Substitutions in a minibinder against endonuclease NucS

A tryptophan on a strand, in a site that also offers leucines, tyrosines and charged side chains, is the landmark of this target, endonuclease NucS from Frankia alni. Nothing here is measured: structures and outcomes alike are computed predictions.

Target sequence: MRLVIARCSVDYVGRLTAHLPSAVRLVLVKADGSVSIHADGRAYKPLNWMSPPCVIAEESGVWRVTNKAAEQLVITLEEILHDSSHELGVDPGLRKDGVEAHLQVLLADRPDAIAPGLTLIRREYETGIGPVDLLCRDSDGSTVAVEIKRKGEIDGVEQLTRYLVRLDADPALPHPVRGILAAQSITPQARLLAADRGLGCAVVDYDELRGLEPSIPTLF

Starting binder, 81 residues: SDELRRAADRLLNELELYLDDEPVFLDLAADFFRAQGISGEDGVELYTLFMMFRHGVRQDGDIEANREEFFRDLREFLAER

Backbone model:
């Protein structure tokens, strides 16, 4: 997090245009790449919030903040009163049982984030050697087993392979069952092994998924 | 005004279809502001309310709670005008 208190003027340039005259304001840059500008009022609400990711170009007292929707803030910093950066880390209030467990919950609500057209059949489907993280249906009606890891390594590929042997023997399921390893990062060795076995790989962004809570009621 | 509030309600129903497409979401919001004669600082403040609604729904998945917050904020915006 970067925190700047400055006397500044602001020009908003995009689908609309606006000018904020010179005043002392708080500018926040968060780890997700969002940028917000605050007055000392309006409770929790910023004067403007720039959706992440933002690119910030700093030139001698001017910040040009652009997001991928092509909206722009031009912040003219006339006098900097405070400028500091802090590593806040991942907030424990945003996790239940850790990143991997939370990834499973988030991907169960958004299986299309793993691959287009996937829908959820069941979480934690029992195989006799343990539960596979997700059992999904593809758009062609085929069954897909998904193993979810924080980091996709060789052991995750081996675990998914063992699950598939059991799932292909399960008379309750259509066969063959396909496999996907989903992780925030996947090692080159794990990618090669997965490809050798005809398994898919999906890289998922935990921070993006945390900002994309399901829009459909989760009361089930 | 009640008329603007009702028009914003109809717009939110459409915008819920584009939560994952920010450029289209903003284009629709901008077309609405243009049609209402809203520009400048007021337009940017209303953008902030729509973007907070979009972000909130994408974060928690609770459309109704985020709509209630949006209309509370819109009501405060209108009361200051």

At the start, the binder's second helix lies against target Arg15 and Leu16, its third crosses target Tyr12, Asn48 and Trp49, and its fourth reaches target Tyr44 and Lys45. Each round alters the template, meaning the best design so far, and substitutions carry forward only if the variant outranks it.

Round 1. Does G61E make the binder stick better?

Result: No, predicted binding stays roughly where it was. Neither glycine nor glutamate at this binder loop position keeps a target contact, although the pose shifts and the fourth helix trades some interactions.

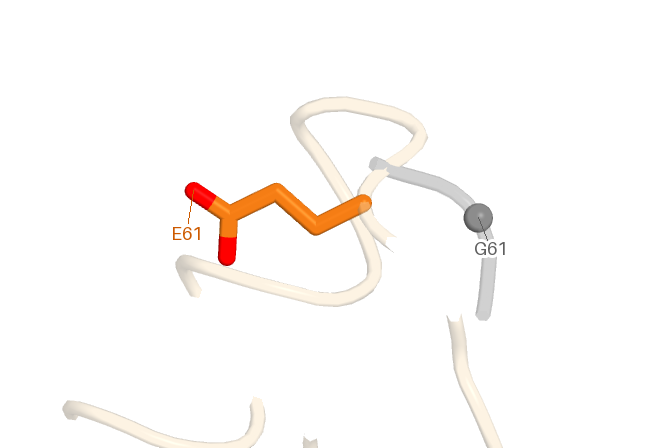
G61E with the old binder overlaid on the new pose, old side chain gray and new orange; target residues, otherwise blue, are too distant to appear. Each close-up shows one of several predicted models, with close polar atoms joined by dashes; a bond that most other predictions lack is treated as absent in the text.

Round 2. Should you expect V57H to leave binding intact, or change it?

Result: Change it, for the worse, by prediction. Neither residue at this third-helix position holds the target. Elsewhere, binder Asp73 loses its hydrogen bond to target Tyr44 amid other rearrangements, but the contacts offer no clear cause.

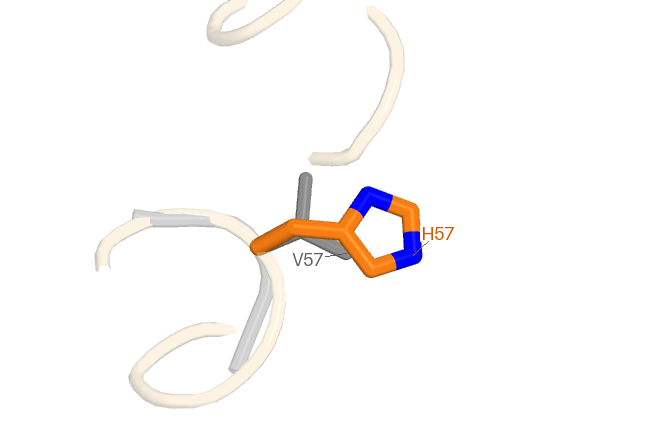
V57H, overlaid on the new pose, with no target residue near enough to draw.

Round 3. Is D27Q+D60Y+D73Y worth synthesizing for tighter binding?

Result: No, it is predicted to bind far worse. In the template, binder Asp27 and Asp73 form salt bridges with target Arg15 and Lys45 respectively, while binder Asp60 has no steady partner. The variant cannot be placed reliably. Losing those charge pairs may be responsible, but no substitution can be singled out.

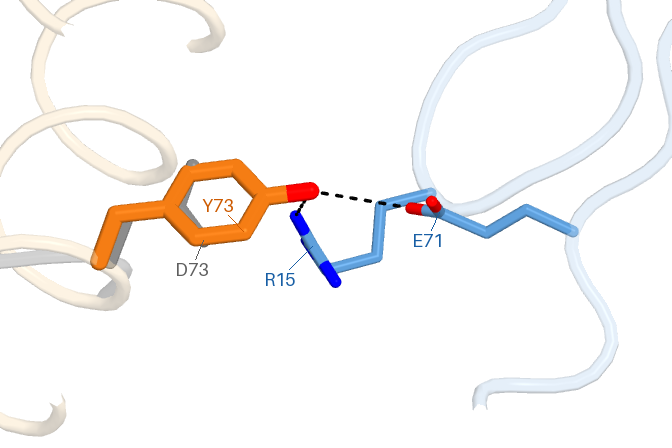
D73Y, overlaid on the new pose, with target Arg15 and Glu71.

Round 4. Does P23E strengthen the binder's hold?

Result: No, modelled binding is about the same. In the second helix, binder Pro23 only grazes target Arg15. Glutamate hydrogen-bonds to that arginine through its backbone, an interaction that does not need its charge.

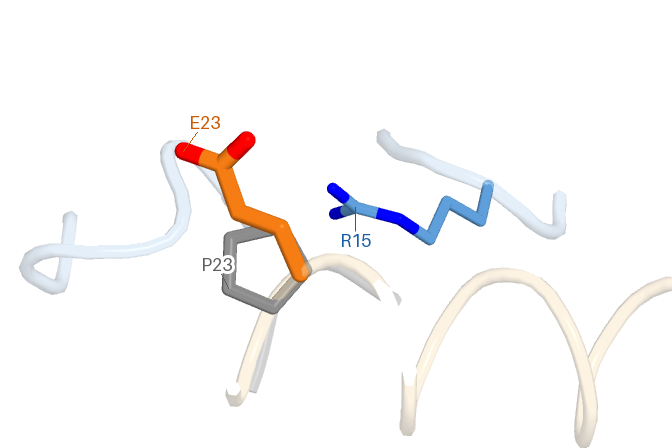
P23E, overlaid on the new pose, with target Arg15.

Round 5. Will Y47F+L49I+M51K leave binding intact, or change it?

Result: Change it, for the better, in the prediction, and all three third-helix substitutions enter the template. Binder Phe47 touches target Tyr12 and Leu16 as tyrosine did, and binder position 49 stays out of steady contact. Binder Met51 simply rested on target Trp49. In a shifted pose, lysine keeps that contact and adds hydrogen bonds to target Asn48 and the Trp49 backbone, plus a salt bridge to target Glu71. That is a plausible source of the gain, though this round does not isolate it.

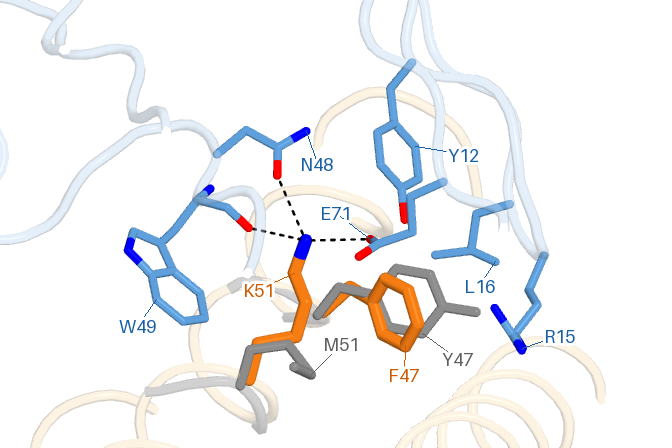
M51K and Y47F, overlaid on the new pose, with target Tyr12, Leu16, Asn48, Trp49 and Glu71.

Round 6. Is D62A worth making for higher affinity?

Result: Probably not; predicted binding looks unchanged. In a binder loop, alanine touches target Asp97 where aspartate had no steady partner, but contacts elsewhere are both gained and lost.

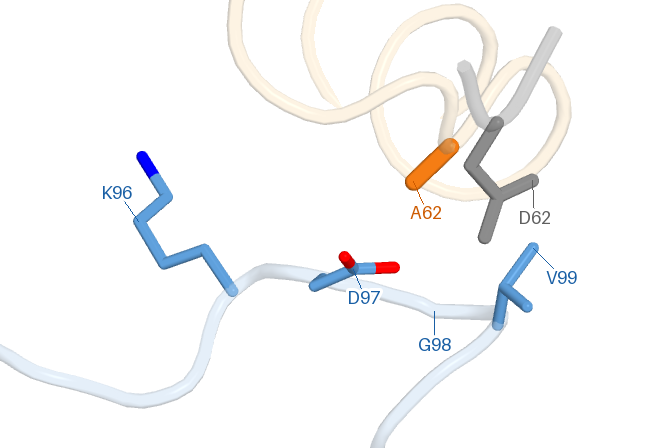
D62A with target Lys96, Asp97, Gly98 and Val99.

Round 7. Does E41Q make the binder stick better?

Result: Yes, predicted binding improves greatly, and Gln41 joins the template. Like glutamate, this third-helix glutamine lies against target Leu20, but the pose shifts and it also hydrogen-bonds to the backbone of target Leu47. A neutral side chain probably costs less to bury beside a leucine, and an amide can donate a hydrogen bond where a carboxylate cannot.

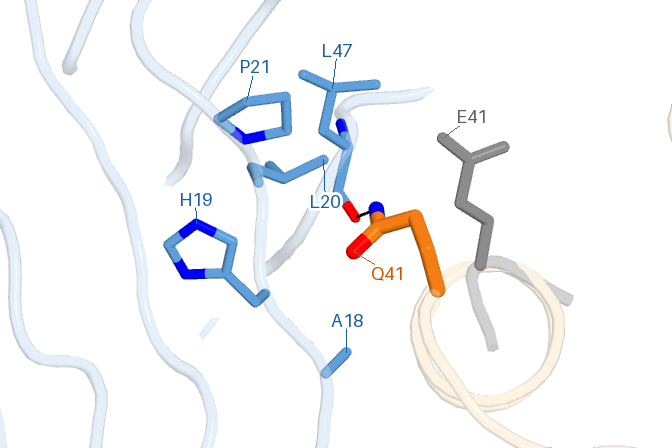
E41Q with target Ala18, His19, Leu20, Pro21 and Leu47.

Round 8. Should you expect T48W to preserve binding, or alter it?

Result: Alter it, slightly for the better by prediction, so the template takes Trp48. Threonine at this third-helix position touched target Pro46 and Trp49 and hydrogen-bonded to the latter's backbone. Tryptophan gives up that bond but extends its reach to target Tyr44 and Lys45. Neighboring binder residues lose contacts, which may limit the gain.

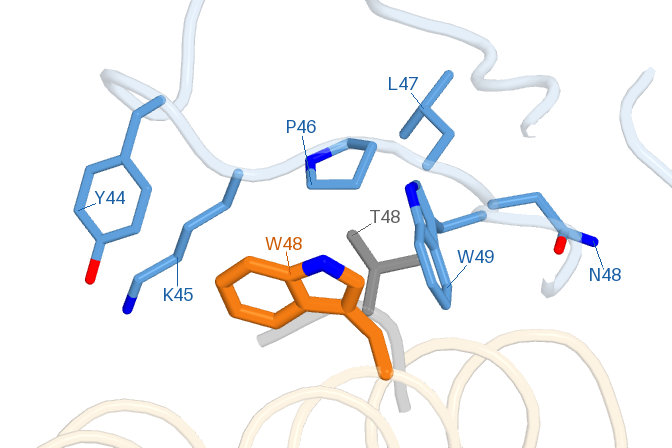
T48W with the target stretch from Tyr44 to Trp49.

Round 9. Is P23N worth synthesizing for a tighter complex?

Result: Probably not; computed binding looks unchanged. Asparagine keeps the backbone hydrogen bond that binder Pro23 now makes to target Arg15, and adds bonds to that arginine and the backbone of target Lys68. These may merely replace bonds to water.

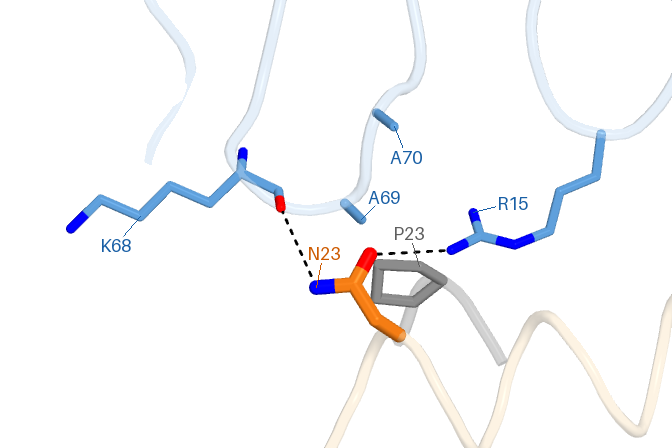
P23N with target Arg15, Lys68, Ala69 and Ala70.

Round 10. Does F33I improve the binder's grip?

Result: Yes, predicted binding improves slightly, and Ile33 is carried forward. Both side chains meet target Leu16 from the second helix. As the pose shifts, binder Ala30 also reaches that leucine, and binder Arg34 hydrogen-bonds to the backbone of target Arg15. The smaller side chain may let the helix settle closer.

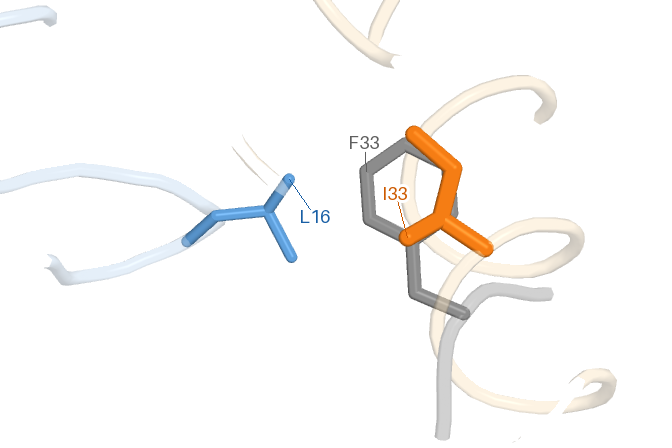
F33I with target Leu16.

Round 11. Will L26E+V44T+M52V leave binding intact, or change it?

Result: Change it, with a large predicted loss. Binder Leu26 lay against target Arg15; glutamate adds a salt bridge there but sits near the like charge of target Glu71. Binder Thr44 lacks valine's contact with target Ala18, while binder Val52 still touches target Trp49. Binder Glu45 also loses its salt bridge to target Arg42. Repulsion and poorer nonpolar contact could both contribute.

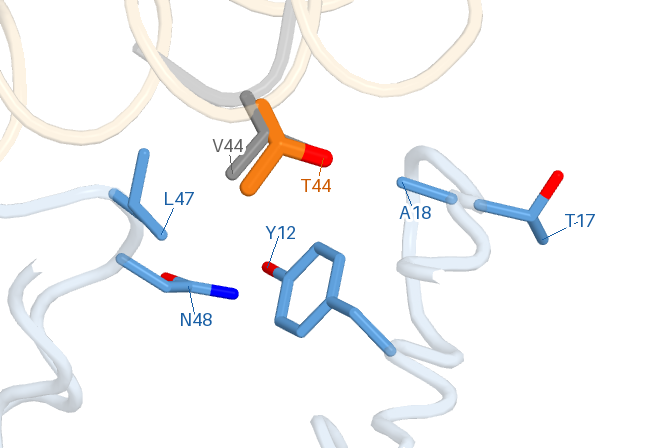
V44T with target Tyr12, Thr17, Ala18, Leu47 and Asn48.

Round 12. Is G40N+Q41M+D73Q worth making for tighter binding?

Result: Probably not; predicted binding is similar. Binder Asn40, in a loop, gains a hydrogen bond to the backbone of target His19, while binder Gln73 loses aspartate's bond to target Tyr44. Binder Met41 touches target Leu20 and Leu47 without glutamine's hydrogen bond. Neutrality may therefore matter more than that bond at position 41, although the other substitutions could mask a loss.

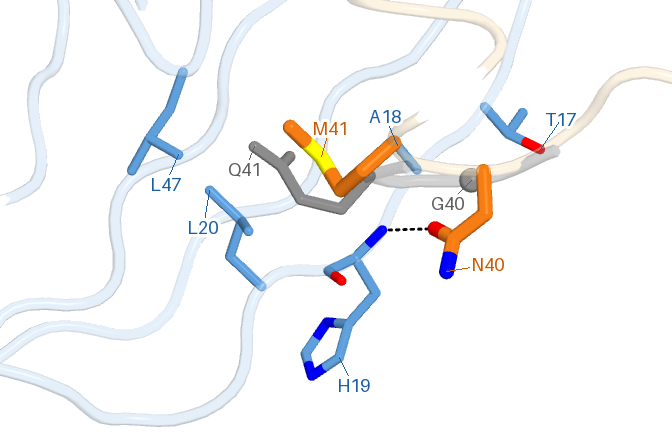
Q41M and G40N with target Ala18, His19, Leu20 and Leu47.

Round 13. Does W48N make the binder stick better?

Result: No, modelled binding stays roughly level. Binder Trp48 now covers target Lys45, Pro46 and Trp49 and hydrogen-bonds to the proline's backbone. Asparagine touches target Asn48 and Trp49 and bonds to the backbone of target Leu47 and Trp49. Polar contacts apparently compensate for the lost bulk.

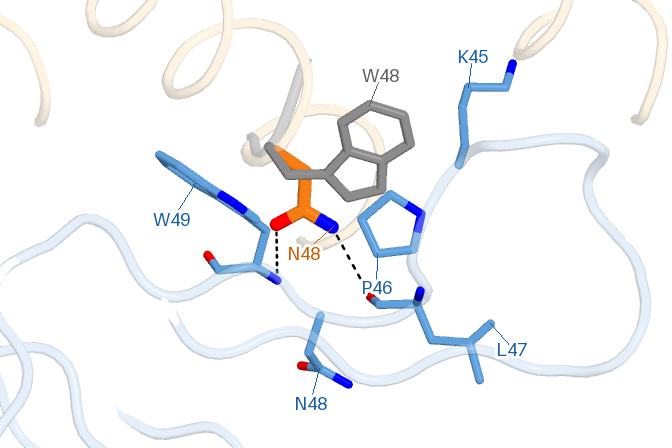
W48N with the target stretch from Lys45 to Trp49.

Round 14. Should you expect A30V to leave binding intact, or change it?

Result: Leave it intact, by prediction. Valine meets target Arg15 and Leu16 from the second helix just as alanine does, while binder Ile33 loses touch with that leucine.

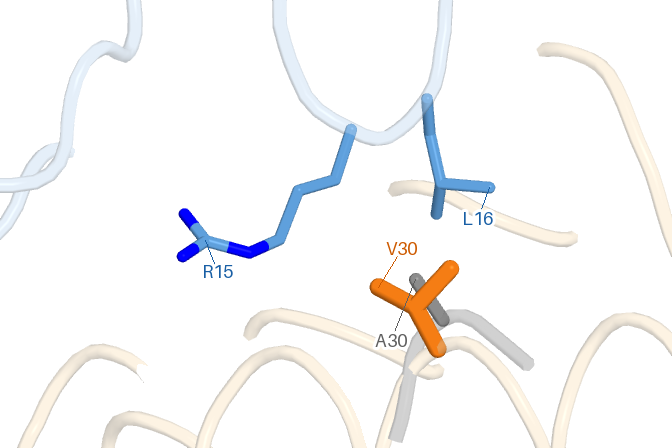
A30V with target Arg15 and Leu16.

Round 15. Is K51L worth synthesizing for higher affinity?

Result: No, it is expected to bind far worse. Leucine still rests on target Trp49, but lysine's hydrogen bond to that residue's backbone and its salt bridge to target Glu71 disappear, and the pose shifts. This single substitution suggests that the charged tip matters and that nonpolar contact alone cannot replace it.

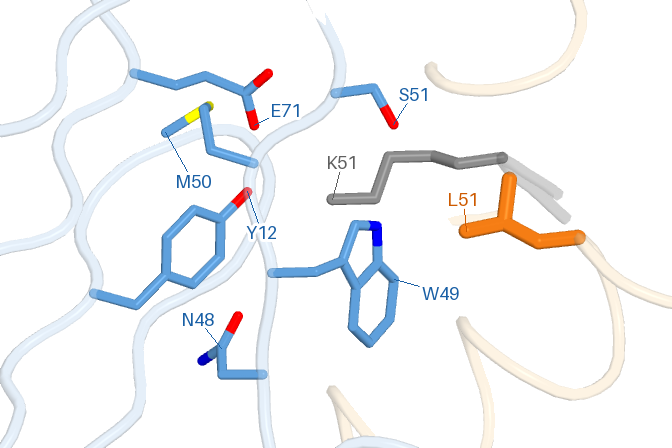
K51L with target Tyr12, Asn48, Trp49 and Glu71.

Round 16. Does L26E alone strengthen the binder's hold?

Result: No, predicted binding is worse. Replacing the second-helix leucine again adds a salt bridge to target Arg15, but repulsion from target Glu71 probably outweighs it. The loss is smaller than in round 11, suggesting that V44T, M52V or both added harm there.

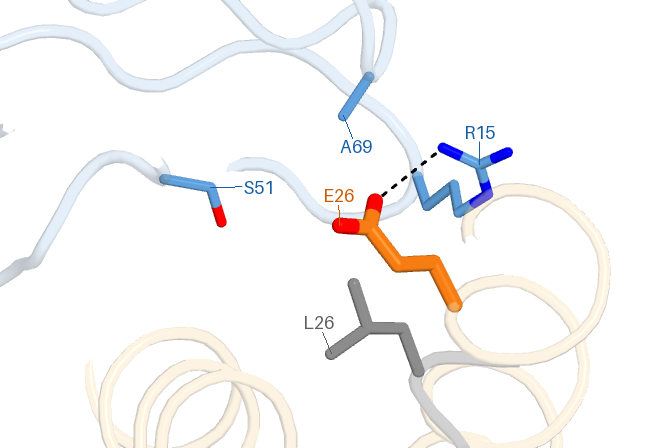
L26E with target Arg15, Ser51 and Ala69.

The best design overall carries F33I+E41Q+Y47F+T48W+L49I+M51K. It is predicted to bind far better than the start, with a confidently modelled interface.

Final binder: SDELRRAADRLLNELELYLDDEPVFLDLAADFIRAQGISGQDGVELFWIFKMFRHGVRQDGDIEANREEFFRDLREFLAER

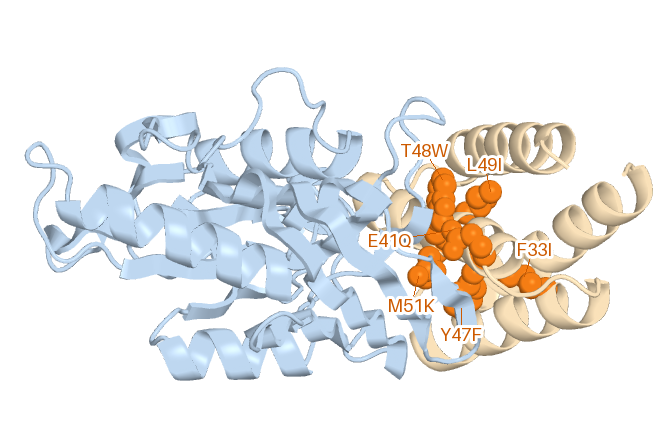
The final complex, target pale blue and binder pale orange, with side chains that differ from the start as orange spheres.

The predictions favor a third helix with lysine at binder position 51, lying on target Trp49 and pairing with target Glu71, and a neutral residue such as glutamine at binder position 41, beside target Leu20 and Leu47. Binder position 48 accepts either tryptophan's broad surface or asparagine's hydrogen bonds to the target backbone. Nonpolar binder residues at 30, 33, 44 and 47 cover target Tyr12, Leu16 and Ala18, with isoleucine slightly preferred to phenylalanine at 33. Around them, binder Asp27, Glu45 and Glu76 pair with target Arg15, Arg42 and Lys45 respectively, though none is tested alone.

The substitutions tried at binder positions 23, 30, 61 and 62 make little predicted difference. The predictions disfavor glutamate at binder position 26 or 41, leucine at 51, histidine at 57, and the combination D27Q+D60Y+D73Y.